# Fitting a nanobody to a Drosophila MADF domain-containing protein

The site on this Drosophila MADF domain-containing protein posed a mixed chemical problem. Leucines, cysteines and phenylalanines lay among charged side chains and backbone groups, so a nanobody had to cover nonpolar surface without stranding polar atoms away from water.

Target sequence: MSLDNHFHKVRHYYPGILTNVRHVLSSGKCTSPKHTMTLSQIRAGYRELTNERFPNMGDPRLELCFLLSAPYIACFANKHGTFHFYIVPHADN

Starting nanobody: DVQLVESGGGLVQAGGSLRLSCAASGFTSSELLAYWGRQAPGKGREWVSGIFSIGGKIAYASSVKGRFTISRDNAKNTLYLQMNNLKPEDTALYYCARISIDLSSGLVPEYWGQGTQVTVSS

Backbone model:
Amino acid sequence: MSLDNHFHKVRHYYPGILTNVRHVLSSGKCTSPKHTMTLSQIRAGYRELTNERFPNMGDPRLELCFLLSAPYIACFANKHGTFHFYIVPHADN
Amino acid sequence: DVQLVESGGGLVQAGGSLRLSCAASGFTSSELLAYWGRQAPGKGREWVSGIFSIGGKIAYASSVKGRFTISRDNAKNTLYLQMNNLKPEDTALYYCARISIDLSSGLVPEYWGQGTQVTVSS
């Protein structure tokens, strides 16, 4: 099974999962490298927004890559390797 | 056997350029992320730049953004780092790394090479 097919199945089981993450980031005003969330902060915001846990994929690095499958999500890593996420302009059509 | 082999390091004057290569072989599992890290003498490891497998997204450390360019040749299974406008503080052992996933087991092993030395003289 390819990674693309795996992530397609995740989106099927959790409709709107990446749209919900977009709302979490936008409500936190995470729209530039100066205002970002870590994965832990995204999970907390997701739970607050949806009353559901962000799916556990068994490894946070897999969850990281899943988030980045959304075209409107960007990241950087600080010098310690911690990834920070924010949204970028993207045509939703 | 899984291998990551870096090359292209050397001694260069400040303002100069180098291109690092990282040849990967022996991988049978899916890749999540391929990246370059570095370790300067007496300092901890620093994440430099990475390419994520899904979406092809690229991230840079702020200290190298605009000077370094990560790229990949999938046909050659090779990761590159073009380093321009090099500074003495870029002196480090540069290593490539790959984070893989085995979807059947759920394991997410990380592999890295031995590194290639980059020394930037003033």

All structures and binding outcomes here were computed, not measured. Numbering ran sequentially along each chain rather than by an antibody scheme. Each mutant changed the best nanobody so far, called the parent sequence, and replaced it only if predicted to be better. Residues belong to the nanobody unless introduced as the target's.

## I99W and I101F

In CDR3, I99 lay against target R61 and I101 against target L62. With I99W and I101F, predicted binding came out stronger than for the starting sequence, and both were kept. Each ring retained the old contact, while W99 added target L64 and F101 added target L3. A59 also met target F76. The larger side chains probably buried more nonpolar surface.

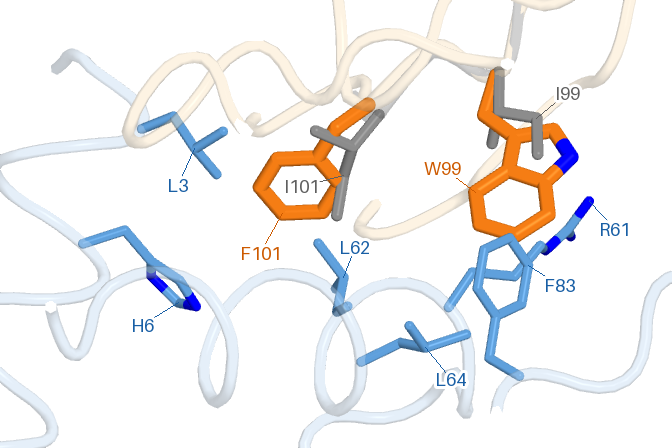
I99W and I101F near target L3, R61, L62 and L64, with old side chains gray, new ones orange and target residues blue. Each close-up shows one of several predicted models, with close polar atoms joined by dashes; the description keeps to bonds found in a majority of the models.

## S30E and L103D

S30 in CDR1 grazed target L3, and L103 in CDR3 rested on target M1 and H6. The mutant was predicted to associate more readily and became the parent sequence. E30 lay along target S2 and L3 and hydrogen-bonded to the latter's backbone, while D103 had no stable partner. W99 gained target C65, and V108 a backbone hydrogen bond to target D59. These additions apparently outweighed the lost leucine contacts.

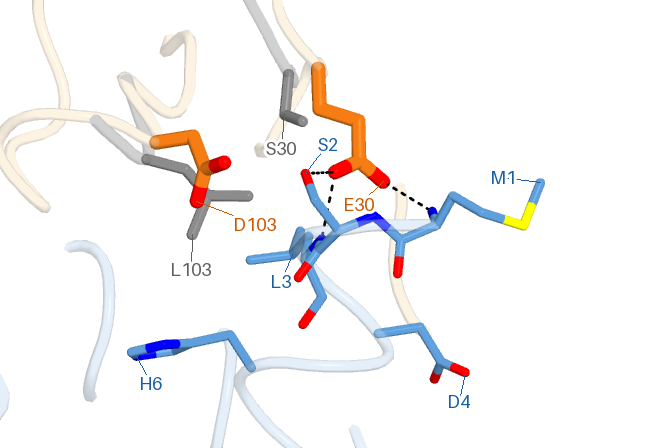
S30E and L103D near target M1, S2, L3 and H6.

## L32G and V108L

L32 in CDR1 bridged target L3, L62 and C65. V108 in CDR3 touched target D59, R61 and L62, making backbone hydrogen bonds to the first two. Against the parent sequence, the predicted outcome was a large loss. G32 only brushed target L3, L108 disengaged, and E31 took over E30's backbone bond. Glycine probably left a cavity, and leucine may have fitted valine's niche poorly.

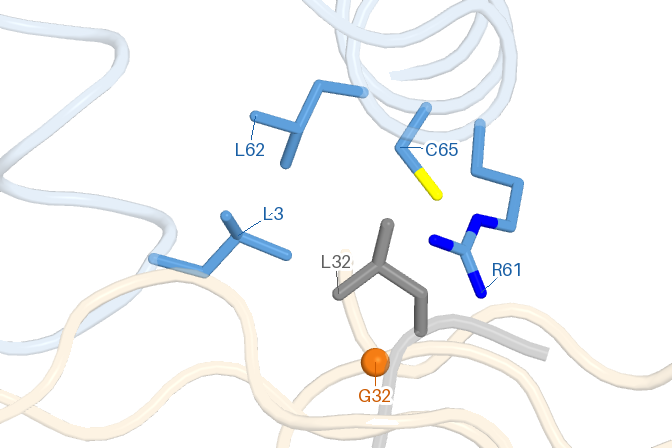
L32G near target L3, L62 and C65.

## I58T and S105T

I58 in CDR2 skimmed target C75, and S105 in CDR3 had no lasting contact. With threonine at both, modelled binding came out about equal to the parent sequence's. Their contacts were unchanged, consistent with peripheral positions.

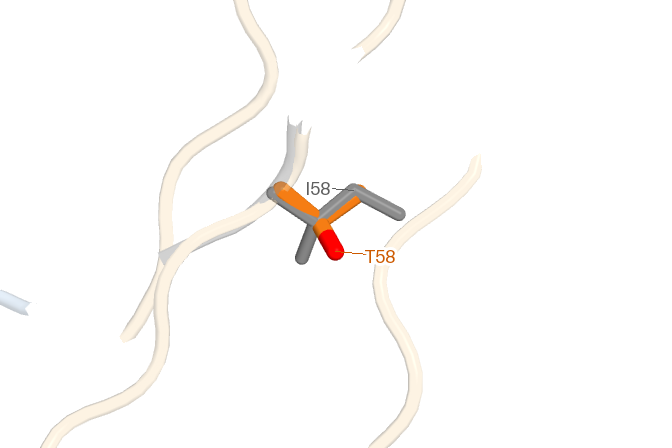
I58T, with no target residue near enough to draw.

## E30D and F101I

E30 held target S2 and L3, while F101 spanned target L3 and L62. This mutant was predicted to associate less readily than the parent sequence. D30 lost the backbone hydrogen bond, and I101 kept only target L62. Aspartate preserved the charge, so shorter reach at either position was a likely cause.

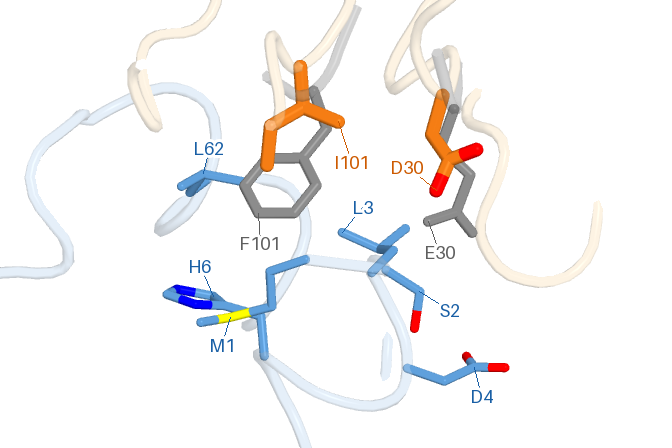
E30D and F101I near target S2, L3 and L62.

## G106S and L107I

In CDR3, G106 lightly touched target M57, D59 and L62, and L107 grazed target G58 and D59. The computed outcome was a wash. Both replacements stayed marginal, and a new contact between F101 and target H6 brought no evident benefit.

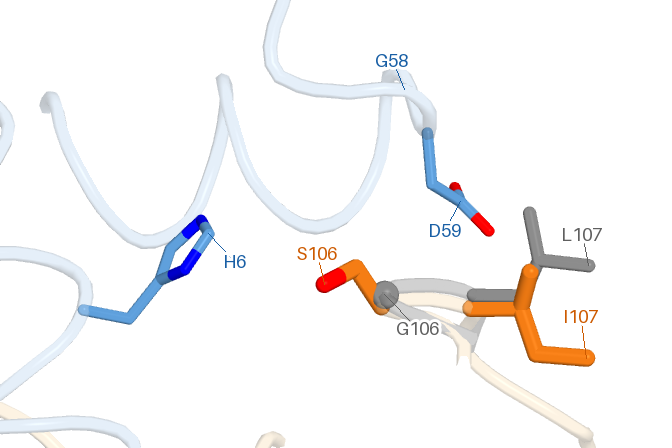
G106S and L107I near target H6, G58 and D59.

## W99E and V108Q

W99 covered target R61, L64, C65 and F83, and V108 sat against target D59, R61 and L62. With both made polar, predicted binding came out far weaker than for the parent sequence. No reliable bound arrangement emerged, perhaps because polar groups are costly to bury against leucines.

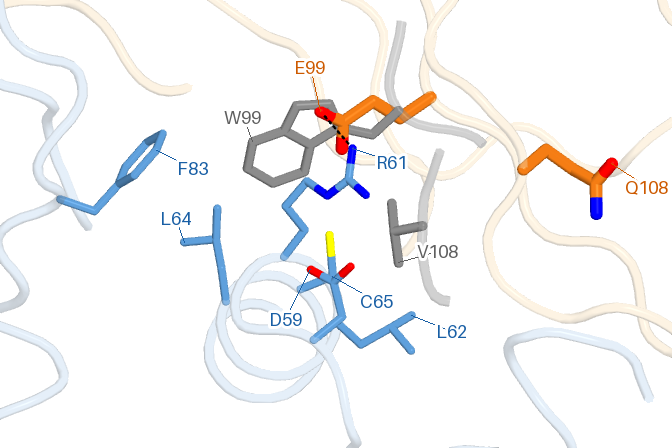
W99E and V108Q near target D59, R61, L64 and F83.

## L32V, I58V, F101Y and V108I

L32, F101 and V108 surrounded target L62, while I58 skimmed target C75. The mutant was expected to associate less readily than the parent sequence. V32 lost target L62, and I108 lost its backbone bonds, merely grazing target R61. Y101 added target S2, and V58 stayed marginal. Even conservative changes seemed to disturb the fit at 32 and 108.

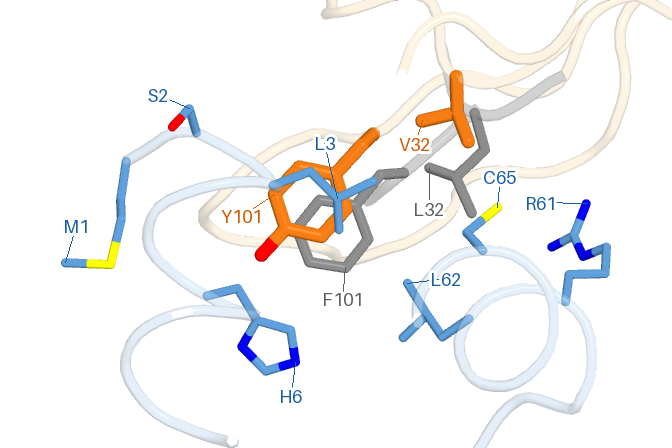
F101Y and L32V near target S2, L3, L62 and C65.

## E31I, S53A, G55S and P109F

E31 in CDR1 brushed target L3, and G55 in CDR2 brushed target L68. S53 in CDR2 and P109 in CDR3 had no stable partners. The predicted outcome was a gain, and all four changes entered the parent sequence. None added contacts, while I54 lost target F7 and S69, and W99 lost target C65. The contacts did not explain the improvement.

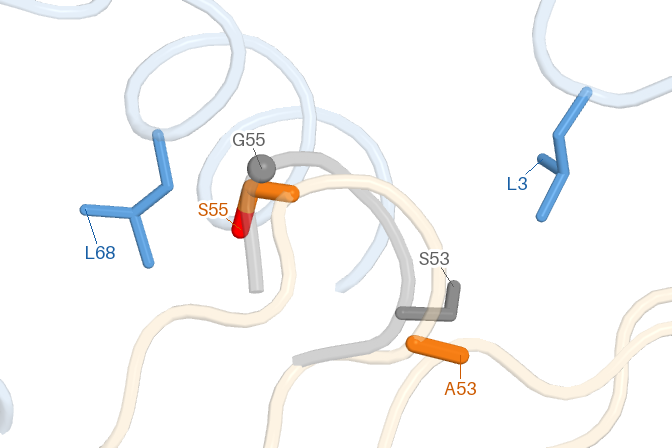
G55S and S53A near target L3 and L68.

## K57N, W99P, D103N and G106M

K57 in CDR2 hydrogen-bonded to the backbone of target L68, A70 and I73. W99 covered target R61, L64 and F83, D103 now touched target M1, and G106 grazed target L62. With these changes, modelled binding came out far weaker, and the nanobody could not be placed confidently. Losing lysine's reach or tryptophan's ring could have contributed.

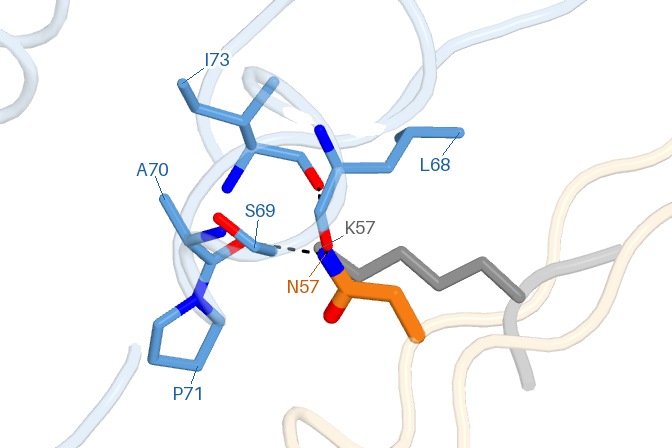
K57N near target L68, A70 and I73.

## L33I and F52R

L33 in CDR1 skimmed target F83, while F52 in CDR2 nestled among target L64, C65, L68 and F83. The mutant was predicted to associate far less readily than the parent sequence. It gave no dependable complex, plausibly because arginine brought charge into a hydrophobic patch.

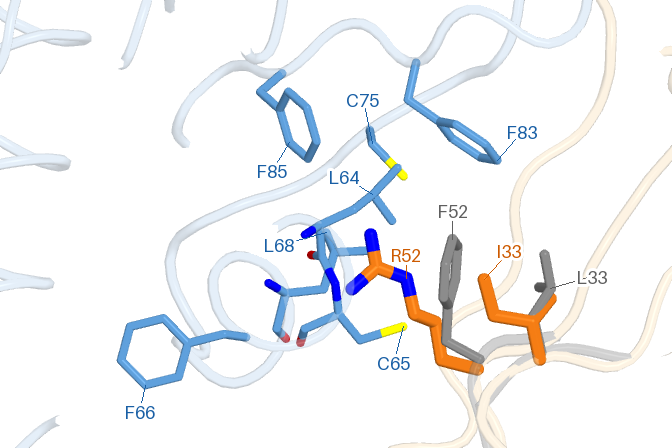
F52R and L33I, laid onto the parent sequence's pose, near target L64, C65, L68 and F83.

## I31L, L32F, F52D and E110L

I31 grazed target L3, L32 bridged target L3, L62 and C65, and F52 occupied the hydrophobic patch. E110 in CDR3 formed a salt bridge with target R61. The computed outcome was a large loss, with no trustworthy binding geometry. Crowding at 32, buried charge at 52 and the missing salt bridge were all possible causes.

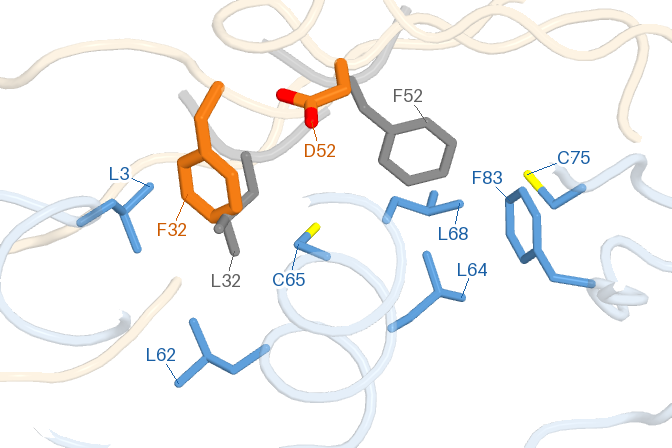
F52D and L32F, laid onto the parent sequence's pose, near target L3, L62, L68 and F83.

## F52W and V108K

F52 lay in its patch, and V108 against target D59, R61 and L62. With F52W and V108K, predicted binding came out far weaker than for the parent sequence. W52 kept the same partners, whereas K108 held none. This pointed toward a long cation fitting poorly beside target R61, although tryptophan's bulk could also have mattered.

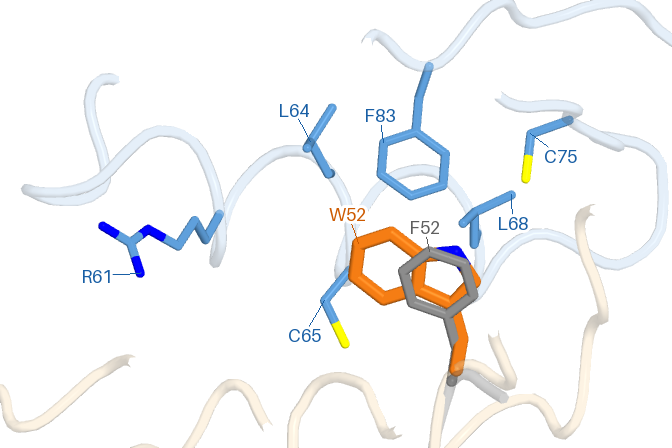
F52W near target L64, C65, L68 and F83.

## W99D and F101V

W99 covered target R61, L64 and F83, and F101 covered target L3, H6 and L62. The mutant was expected to associate far less readily than the parent sequence. D99 formed a salt bridge with target R61 but lost its other partners, V101 kept only target L3, and V108 lost its backbone bond. The ion pair apparently could not repay those losses.

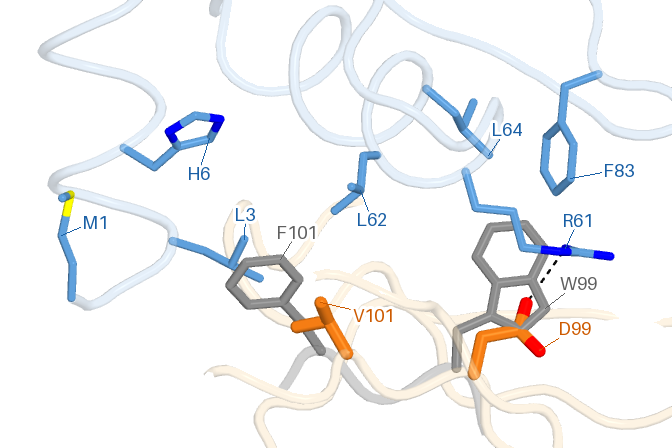
W99D and F101V near target L3, R61, L62 and L64.

## F101V and D103W

F101 touched target L3, H6 and L62, and D103 only target M1. Against the parent sequence, the predicted outcome was a wash. V101 nearly disengaged, but W103 spread over target M1, S2, L3 and H6 and hydrogen-bonded to the backbone of target M1. One ring may have compensated for the other.

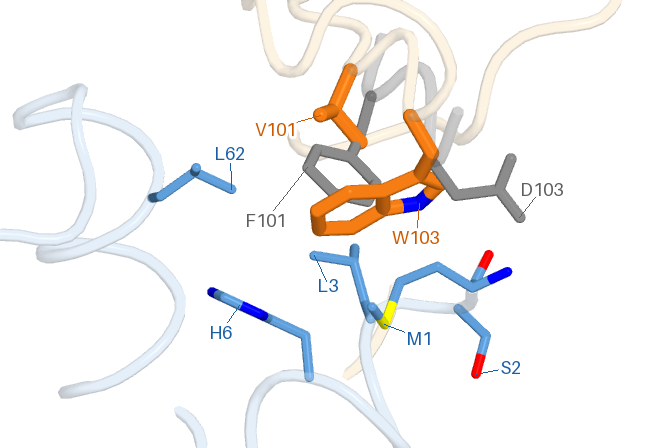
D103W and F101V near target M1, S2, L3 and H6.

## L32V, S55V, A59M and V108E

L32 and V108 flanked target L62, while in CDR2, S55 grazed target L68 and A59 met target F76. With these changes, computed binding came out far weaker, and no convincing complex formed. Repulsion between E108 and target D59 was one possibility, alongside poor fit at 32 or 59.

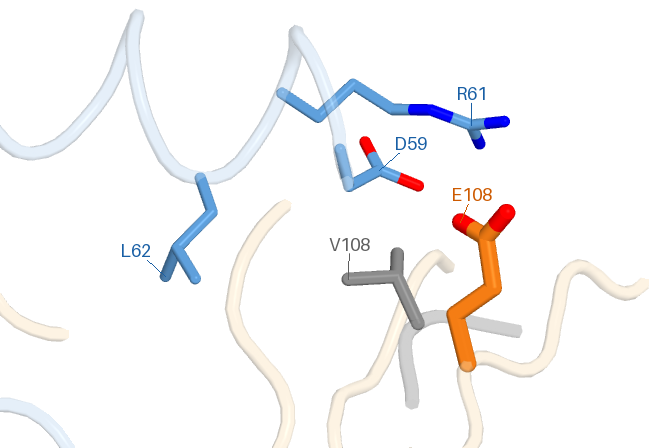
V108E near target D59, R61 and L62.

## I31L and K57Y

I31 brushed target L3, and K57 bonded to the backbone of target L68, A70 and I73. The mutant was predicted to associate less readily than the parent sequence. L31 stayed marginal. Y57 lay against target L68, A74 and C75, bonding instead to the backbone of target C75. Lysine's ammonium group probably suited the clustered carbonyls better.

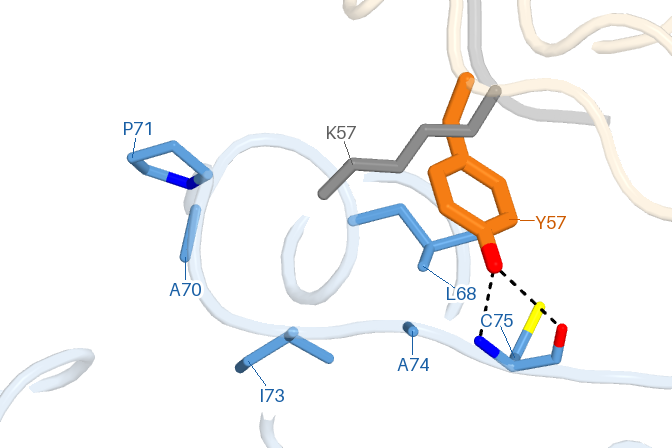
K57Y near target L68, A70, I73 and C75.

## E30S, I58L, W99V and S100P

E30 held target S2 and L3, and W99 covered target R61, L64 and F83. I58 skimmed target C75, and S100 in CDR3 had no partner. The modelled outcome was a loss. S30 and V108 lacked the earlier backbone hydrogen bonds, V99 reached only target R61, and L58 and P100 made no lasting contact. Shortening 30 and 99 likely contributed, though proline might also have strained the loop.

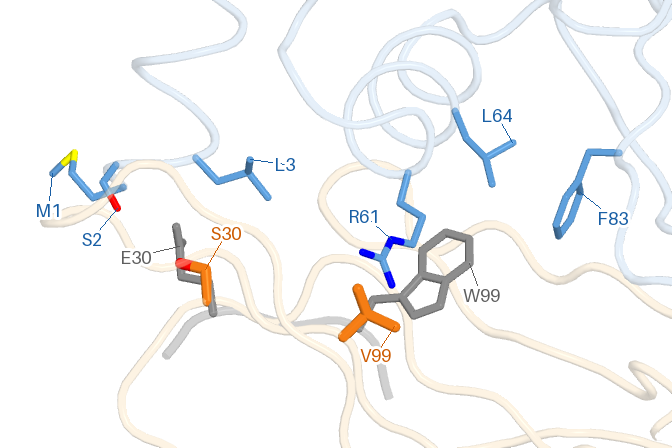
W99V and E30S near target L3, R61, L64 and F83.

## F52Y and D103F

F52 touched target L64, C65, L68 and F83, and D103 touched target M1. With F52Y and D103F, predicted binding came out far weaker than for the parent sequence. Y52 hydrogen-bonded to the backbone of target C65 but lost target L64 and F83, and V108 lost target L62. F103 added target S2, L3 and H6. The hydroxyl probably displaced the ring at 52, though that change was not tested alone.

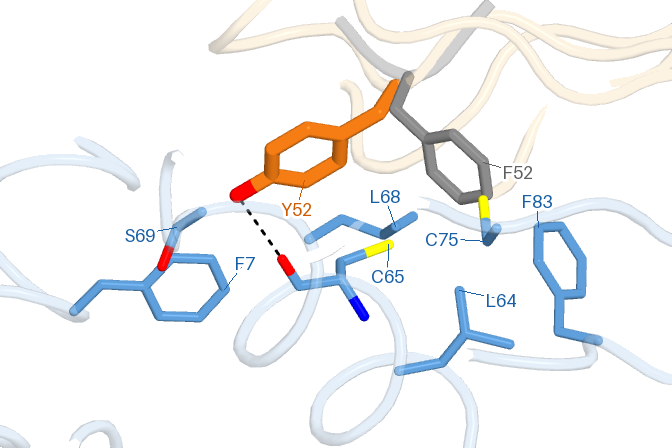
F52Y near target L64, C65, L68 and F83.

## The resulting design and the target's preferences

The best design carried S30E, E31I, S53A, G55S, I99W, I101F, L103D and P109F. Its predicted binding was far better than the starting nanobody's, and its interface was modelled with moderate confidence.

Final sequence: DVQLVESGGGLVQAGGSLRLSCAASGFTSEILLAYWGRQAPGKGREWVSGIFAISGKIAYASSVKGRFTISRDNAKNTLYLQMNNLKPEDTALYYCARWSFDDSSGLVFEYWGQGTQVTVSS

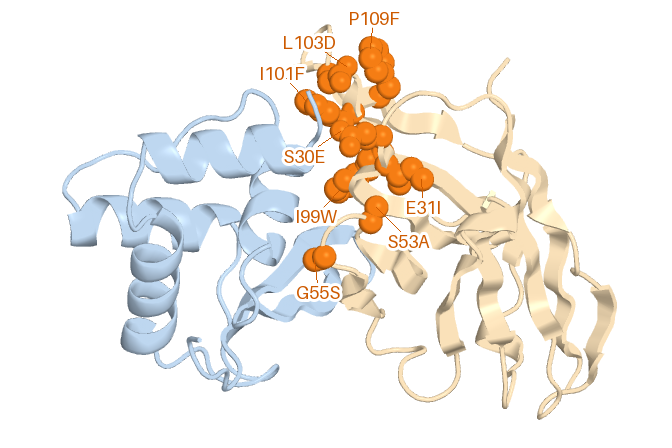
The final complex, with the target pale blue, the nanobody pale orange and side chains differing from the start as orange spheres.

Because changes came in groups, preferences at single positions remained inferences. The predictions favored a hydrophobic core: F52 and W99 against target L64 and F83, L32 and F101 against target L3 and L62, and a compact V108 beside target R61. Framework W47 covered target A77, G81 and F83 but was never varied. Around this core, they favored polar side chains long enough to reach their partners: E30 to the backbone of target L3, K57 to the backbone of target L68, A70 and I73, and E110 to target R61.

Mild changes at 58 and 105 to 107 were tolerated, as was trading the ring at 101 for tryptophan at 103. The predictions disfavored designs that put charge or a hydroxyl at 52, removed the ring at 99, resized L32, shortened E30, or replaced K57 or V108.